# A nanobody against an Rrf2 family regulator

The target is an Rrf2 family transcriptional regulator from Candidatus Gottesmanbacteria.

Target sequence: MKISKKEDFSLIFMSILAKEYSDKYIPLSYVAERANFSVLFLKHIASALLKKGLVESKEGIGGGYRLSRKPKSISISEILEAITSNRISVPCEKSSCHVKKKECACHSLWDNLSSKMSSYLKAISLAEFVNQ

Starting nanobody: QVQLQESGGGLVQAGGSLRLSCAASGYDLAGVASGWYRQAPGKEREFVAAIDKYGNILYADSVKGRFTISRDNAKNTVYLQMNSLKPEDTAVYYCAADSPVRKDDLYWGQGTQVTVSS

In silico complex, binder last:
């Protein structure tokens, strides 16, 4: 099982906003310095999170980003779903699989694993994640 | 003084390929992230791909598997190889890079037109 760089960066970005959670907005340069990431990468990540309503933005002096909700009300699953539009959940859905989807035991195994992972991630709040 | 200069745009048929180049002058790309955005008529400028100083790469979902970003530090140039082009890829493509001087800002190129005909 592999977490993408985009997912990893998104979790770190959200974690920094959670640790700095207040009415104030956090500039991307602050996040970039703390996370040792580029602003270019963070602009992309921030845009995706903003479109899904997980963060709010403000332009100008005193601007930046902040969480749209309290950290305890945001799940890790929500963050990952905001960043990943498609997951490859079953390898046998590729054209190389010799068995029909309905009859494929591998498909059933991967669906079950995917479901269990999703349930686990839904149970973890951003607040719990940053307090570990 | 800092300039990002794109080249390689043009007209291509659907299914074809193009390679964009972005050469930087007055600025060293090796120490920063650089990449590509695009803007189709009537749409907002959108992220395409980027590579950071460590070699980490991000792609927009719409181009993943079709586009490849790379960098040649000796030539101070970032490339975008675009394969399996679709009419939806038609846009002005802009090179962008982190600014070490202006925090929270990016350097931008002037753009190069890519047109994919069906």
């Amino acid at each position: 099982m592999k977490i993408s760089k985009k997912e990893d960066f998104s979790l770190i970005f959200m974690s920094i906003l959670a640790k700095e959670y207040s009415d104030k907005y956090i500039p991307l340069s602050y996040v970039a310095e703390r996370a040792n990431f580029s602003v270019l990468f963070l602009k992309h990540i921030a845009s995706a999170l903003l479109k899904k309503g997980l963060v709010e933005s403000k332009e100008g002096i005193g601007g930046g980003y902040r969480l749209s909700r309290k950290p305890k009300s945001i799940s890790i699953s929500e963050i990952l779903e905001a960043i990943t539009s498609n997951r490859i959940s079953v390898p046998c859905e590729k054209s190389s699989c010799h068995v029909k989807k309905k009859e494929c035991a591998c498909h059933s195994l991967w669906d079950n694993l995917s479901s269990k992972m999703s349930s686990y991630l839904k149970a973890i709040s951003l607040a719990e994640f940053v307090n570990q | 003084q800092v300039q990002l200069q794109e080249s390689g745009g043009g007209l291509v048929q659907a299914g074809g390929s193009l390679r964009l180049s972005c050469a930087a002058s007055g600025y060293d790309l090796a120490g920063v992230a650089s990449g590509w955005y695009r803007q189709a008529p009537g749409k907002e400028r959108e992220f395409v791909a980027a590579i950071d100083k460590y070699g980490n790469i991000l792609y927009a979902d719409s181009v993943k598997g079709r586009f490849t970003i790379s960098r040649d530090n000796a030539k101070n140039t970032v490339y975008l190889q675009m394969n399996s082009l679709k009419p939806e890829d038609t846009a002005v493509y802009y090179c962008a890079a982190d600014s070490p001087v202006r925090k929270d800002d990016l350097y931008w190129g002037q753009g190069t037109q890519v047109t994919v005909s069906s």

The site centers on the target's loop residues Phe37 and Ser38 and the adjoining helix bearing Val39, Leu40, Phe41, Lys43 and His44, with Lys5, Leu28 and Ser29 nearby. Numbering is sequential in each chain, not by an antibody scheme. All structures and changes in binding here come from computation, not experiment.

## Step 1: I51P and Y54L

In the starting nanobody, the first baseline, CDR2's Ile51 grazes target Phe41, and Tyr54 hydrogen-bonds to target Asn36. The double mutant ranks worse and has no reliable pose. Leucine cannot supply tyrosine's hydrogen bond, and proline may distort the backbone.

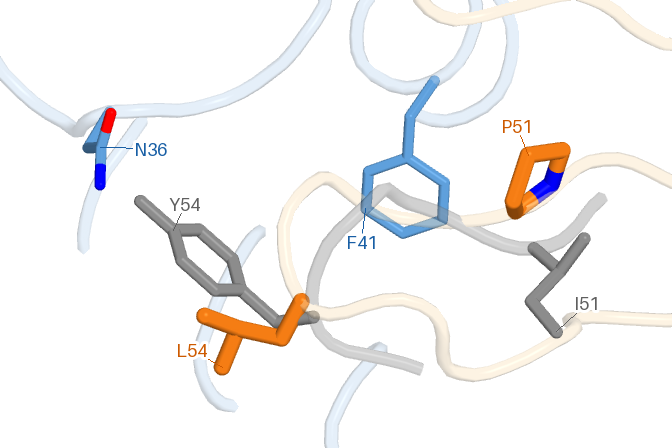
Y54L and I51P are shown near target Asn36 and Phe41, with old side chains gray, new ones orange and target residues blue. Only one of the repeated predictions is pictured each time, with dashes for its possible hydrogen bonds; the text goes by what most predictions agree on, which may be fewer bonds.

## Step 2: D52E and I57K

Also in CDR2, Asp52 rests against target Phe41, which the binder's Ile57 only brushes. The calculation favors the pair, and both mutations enter the baseline.

Glu52 lies against target Phe37 and hydrogen-bonds to the backbone and side chain of target Ser38, while Lys57 makes no lasting contact. Glutamate's extra methylene probably brings the loop within reach. The framework's Tyr37 gains hydrogen bonds to the target backbone at Leu40 and His44, while the binder's Ala33 and Ala50 lose packing.

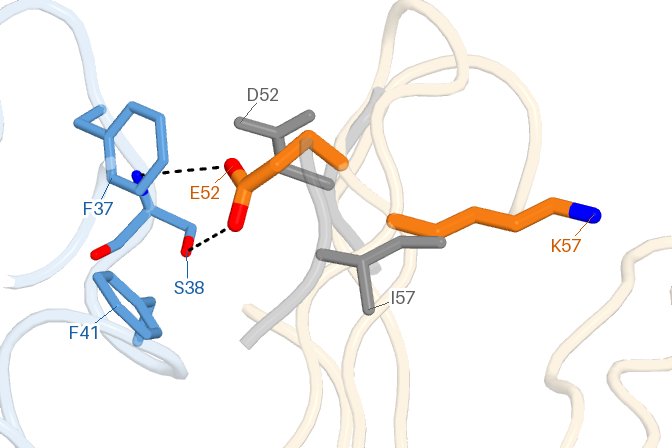
D52E and I57K appear beside target Phe37, Ser38 and Phe41.

## Step 3: A33V and K103N

CDR1's Ala33 lightly touches target Ser38 and Leu40, and CDR3's Lys103 skims target Ser29 and Val39. The variant underperforms badly in silico, with no dependable pose. Valine may crowd the interface, but the two effects cannot be separated.

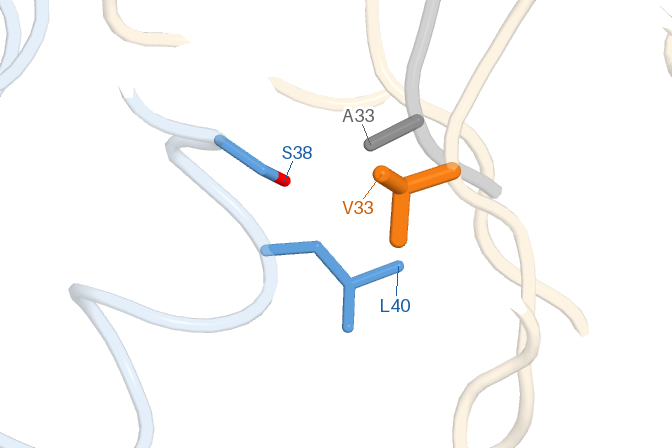
A33V is shown with target Ser38 and Leu40.

## Step 4: S34V

Ser34 of CDR1 makes only glancing contact with target Leu40. With valine, the design ranks far worse and cannot be placed confidently. So slight a contact does not explain the loss, which may arise within the nanobody's own fold.

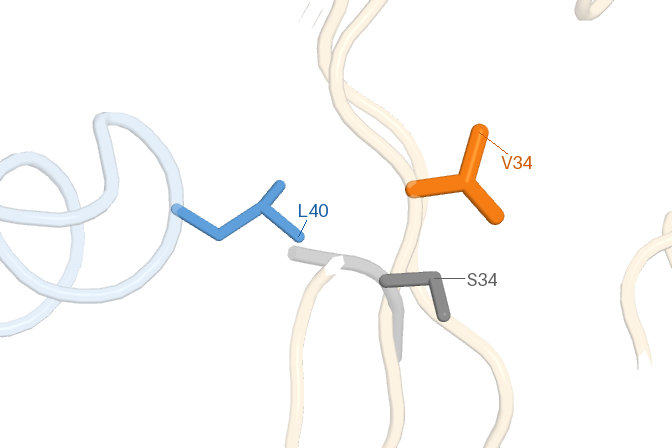
S34V appears near target Leu40.

## Step 5: G35M and D104W

CDR1's Gly35 grazes target Leu40, and CDR3's Asp104 hydrogen-bonds to the backbone and side chain of target Ser29. The calculation strongly disfavors the pair, and no clear pose emerges. Methionine may not fit where glycine does, and tryptophan removes a hydrogen-bonding carboxylate.

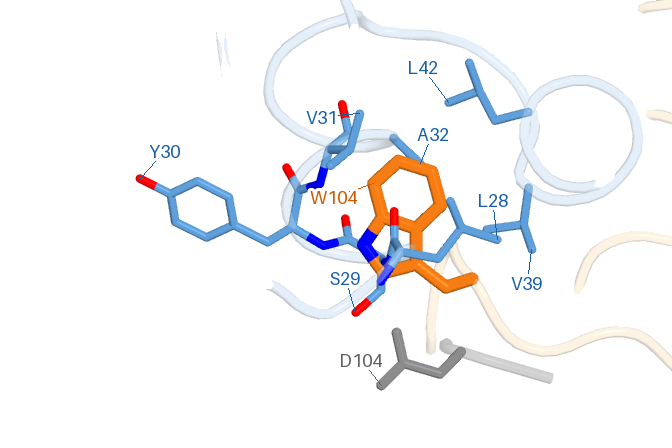
D104W is overlaid on the baseline pose, near target Leu28, Ser29, Ala32 and Val39.

## Step 6: E52D and L58N

The binder's Glu52 holds target Phe37 and Ser38, while its CDR2 neighbor Leu58 sits against target Lys5, Phe37 and Phe41. The modelled interaction gets much weaker, and the pose becomes uncertain. Shortening the acid probably costs hydrogen bonds, and polar asparagine seems a poor partner for aromatic rings.

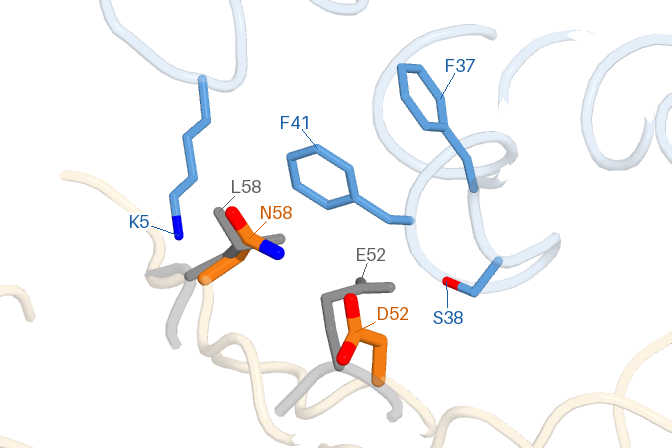
L58N and E52D are shown with target Lys5, Phe37, Ser38 and Phe41.

## Step 7: E52Q

Here only Glu52, the binder's partner for target Phe37 and Ser38, changes. The mutation is expected to reduce affinity sharply. Gln52 still bonds to the target's Ser38 side chain but loses the backbone bond and the packing against Phe37. Since the lengths are similar, the carboxylate itself appears to matter: it offers two acceptor oxygens where the amide offers one.

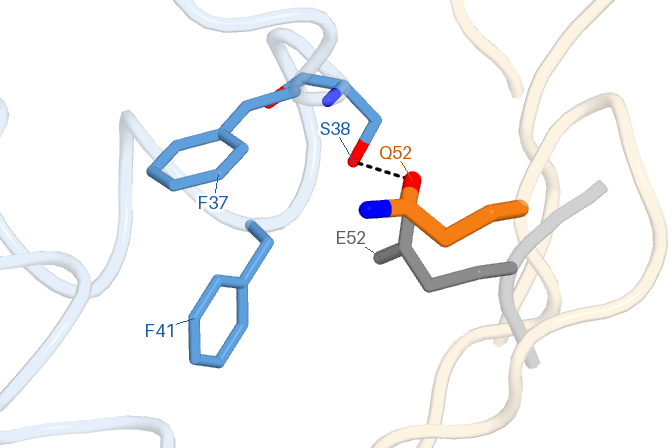
E52Q appears beside target Phe37, Ser38 and Phe41.

## Step 8: D104N and L106F

In CDR3, Asp104 bonds to target Ser29, and Leu106 covers target Val39 and Leu40. This variant ranks far worse and lacks a trustworthy pose. Either the lost charge or the bulkier ring could be responsible.

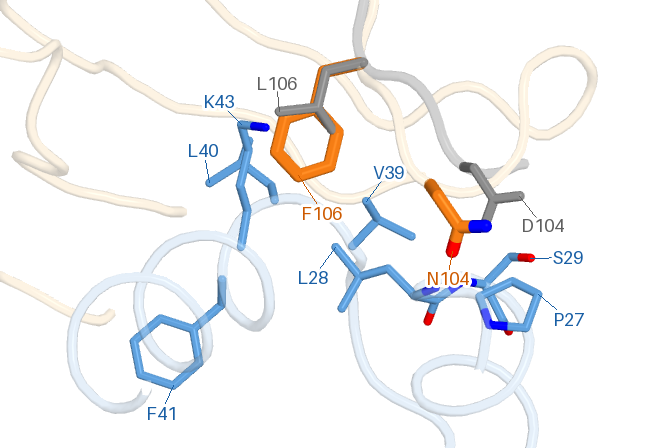
D104N and L106F are overlaid on the baseline pose, near target Ser29, Val39, Leu40 and Lys43.

## Step 9: A33L and S34N

The binder's Ala33 and Ser34 both brush target Leu40, and Ala33 also skims target Ser38. The pair is heavily disfavored by the calculation, leaving the pose unresolved. With steps 3 to 5, this suggests that this stretch of CDR1 has little room for larger side chains.

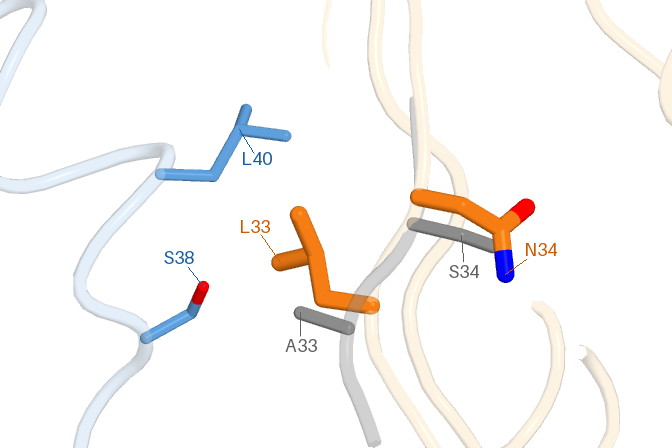
A33L and S34N are shown with target Ser38 and Leu40.

## Step 10: L58V

The binder's Leu58 contacts target Lys5, Phe37 and Phe41. Valine outperforms it in silico and joins the baseline.

Val58 keeps the same partners, while the binder gains packing from Glu52 onto target Ser38 and from Ala96 onto target Leu40. A shorter hydrophobic side chain may let the surfaces settle closer.

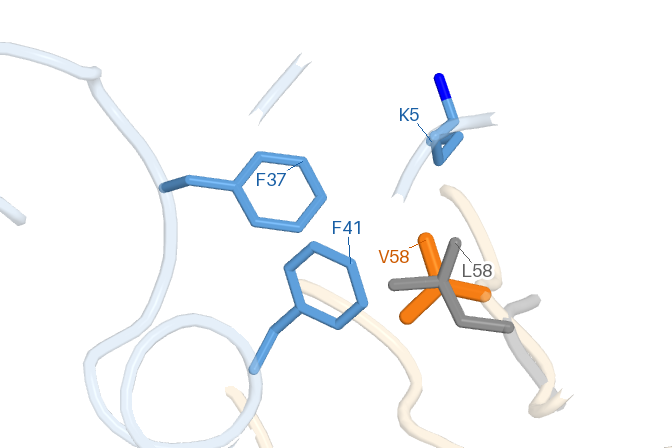
L58V appears against target Lys5, Phe37 and Phe41.

## Step 11: N56A and L106T

CDR2's Asn56 grazes target Phe37, and the binder's Leu106 lies against target Val39, Leu40 and Lys43. The modelled interaction weakens. Ala56 has no stable contact, Thr106 only skims leucine's former partners, and the binder's Phe47, Ala96 and Asp98 each lose some packing. Threonine is probably too small and polar for this patch, though N56A may contribute.

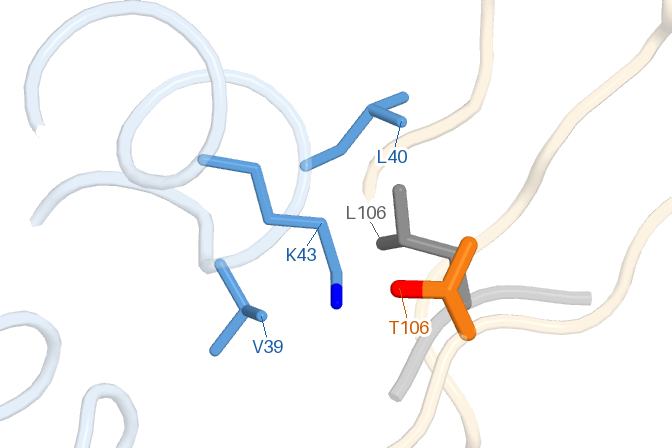
L106T is shown with target Val39, Leu40 and Lys43.

## Step 12: E52L and D104W

Both binder acids form hydrogen bonds, Glu52 with target Ser38 and Asp104 with target Leu28 and Ser29. Replacing them is expected to reduce affinity greatly. Leu52 meets target Lys5 and Phe37, and Trp104 spreads across target Ser29, Ala32, Glu33, Asn36 and Val39. The added packing apparently cannot repay the lost hydrogen bonds.

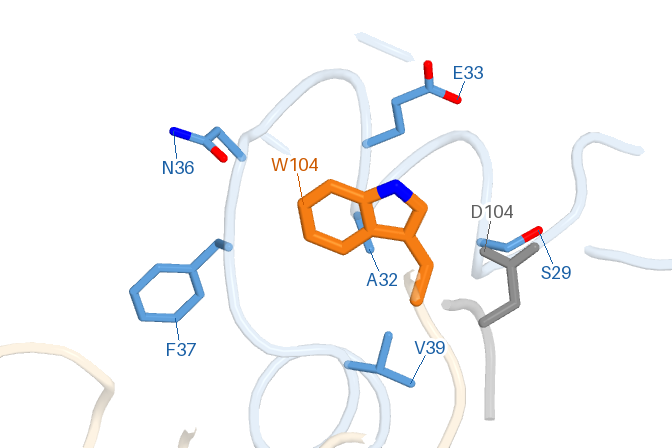
D104W is shown with the old binder overlaid on the new pose, near target Ser29, Ala32, Glu33, Asn36 and Val39.

## Step 13: E52D and V58L

The binder's Glu52 engages target Phe37 and Ser38, and its Val58 touches target Lys5, Phe37 and Phe41. Restoring the starting residues ranks far worse. Asp52 returns to target Phe41, Leu58 meets target Lys5, Lys6 and Phe41, and the binder's Tyr37 loses its bonds to the target backbone.

Lys57 is still present, so it seems insufficient for the rearrangement in step 2. This variant also differs from that of step 6 only at position 58, implicating asparagine in the uncertain pose there.

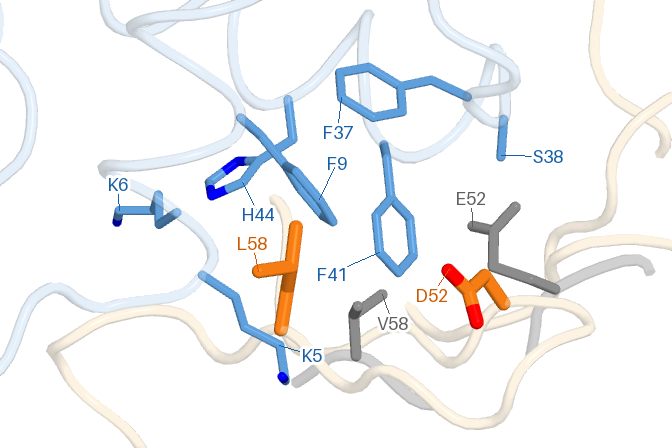
V58L and E52D appear near target Lys5, Lys6, Phe37, Ser38 and Phe41.

## Step 14: A50V and S99N

CDR2's Ala50 just reaches target Leu40, and CDR3's Ser99 has no steady partner on the target. The pair is expected to enhance affinity and is carried into the baseline.

Val50 packs against target Leu40 and Phe41, whereas Asn99 still makes no consistent contact. Better filling of a hydrophobic gap is a plausible reason, although neither mutation is tested alone.

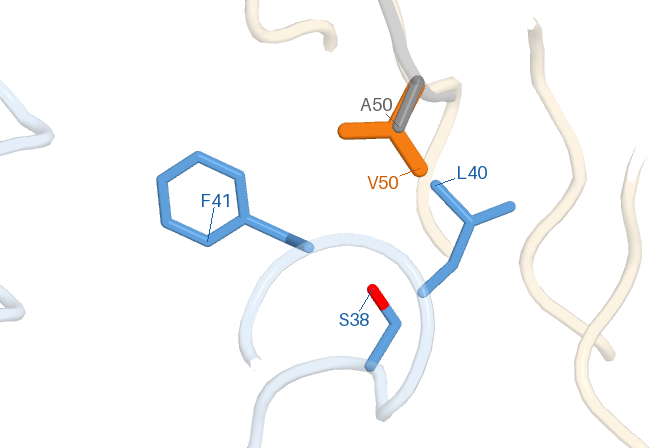
A50V is shown with target Ser38, Leu40 and Phe41.

## Step 15: V58T and D104L

The binder's Val58 rests on target Lys5, Phe37 and Phe41, and its Asp104 bonds to target Leu28 and Ser29. In silico, the variant underperforms by a wide margin. Target Lys5 gains hydrogen bonds to the binder's Thr58, Asn56 and Lys57 backbone. However, Thr58 loses target Phe37, and Leu104 merely brushes target Ser29 and Val39. These losses likely outweigh the new bonds.

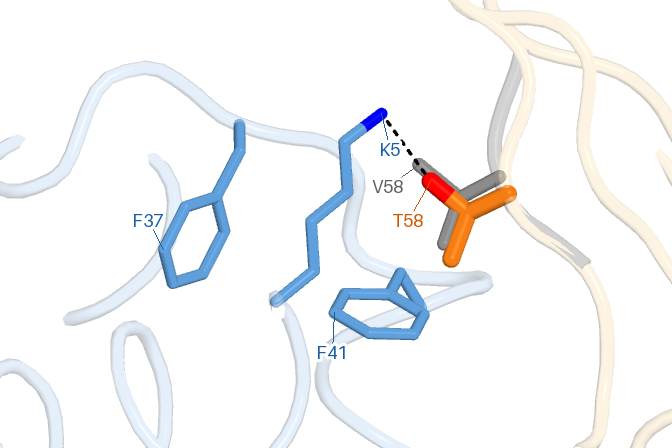
V58T appears beside target Lys5, Phe37 and Phe41.

## Step 16: E52A

The binder's Glu52 lies against target Phe37 and hydrogen-bonds to target Ser38. With alanine, the modelled interaction becomes far weaker. Ala52 scarcely reaches target Phe37, and the binder's Asp98 loses its hold on target Val39, suggesting that glutamate also steadies neighboring contacts.

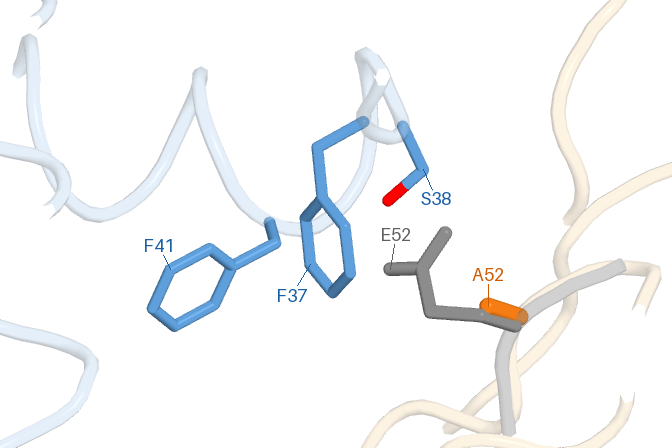
E52A is shown with target Phe37, Ser38 and Phe41.

## What the target wants from a binder

The best design comes from step 14 and carries A50V, D52E, I57K, L58V and S99N. It ranks far better than the start, and its interface is predicted with confidence.

Final nanobody: QVQLQESGGGLVQAGGSLRLSCAASGYDLAGVASGWYRQAPGKEREFVAVIEKYGNKVYADSVKGRFTISRDNAKNTVYLQMNSLKPEDTAVYYCAADNPVRKDDLYWGQGTQVTVSS

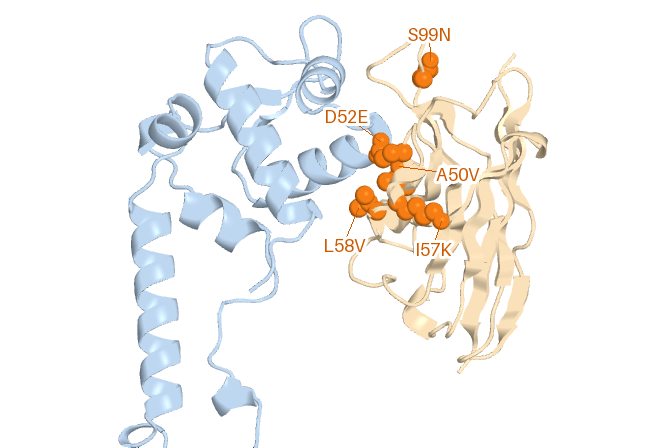
The final complex has the target in pale blue and the binder in pale orange, with side chains that differ from the start as orange spheres.

The predictions favor binder carboxylates that reach the target's backbone: Glu52 at Ser38, Asp98 at Val39 and Leu40, and Asp104 at Leu28 and Ser29. Position 52 appears to need both glutamate's length and its charge. Every variant replacing Asp104 ranks far worse, though each carries a second mutation.

Around these anchors, they favor modest aliphatic side chains on the target's hydrophobic patch, with the binder's Val50 on Leu40 and Phe41, its Val58 on Phe37 and Phe41, and its Leu106 on Val39 and Leu40. The nanobody's Ala96 and framework residues Tyr37, Phe47 and Trp108 complete the contact with the helix.

The calculations disfavor designs that enlarge binder positions 33 to 35, put polar residues at 58, replace Leu106 with threonine or phenylalanine, or trade an anchoring acid for hydrophobic bulk, although most of this evidence comes from paired mutations.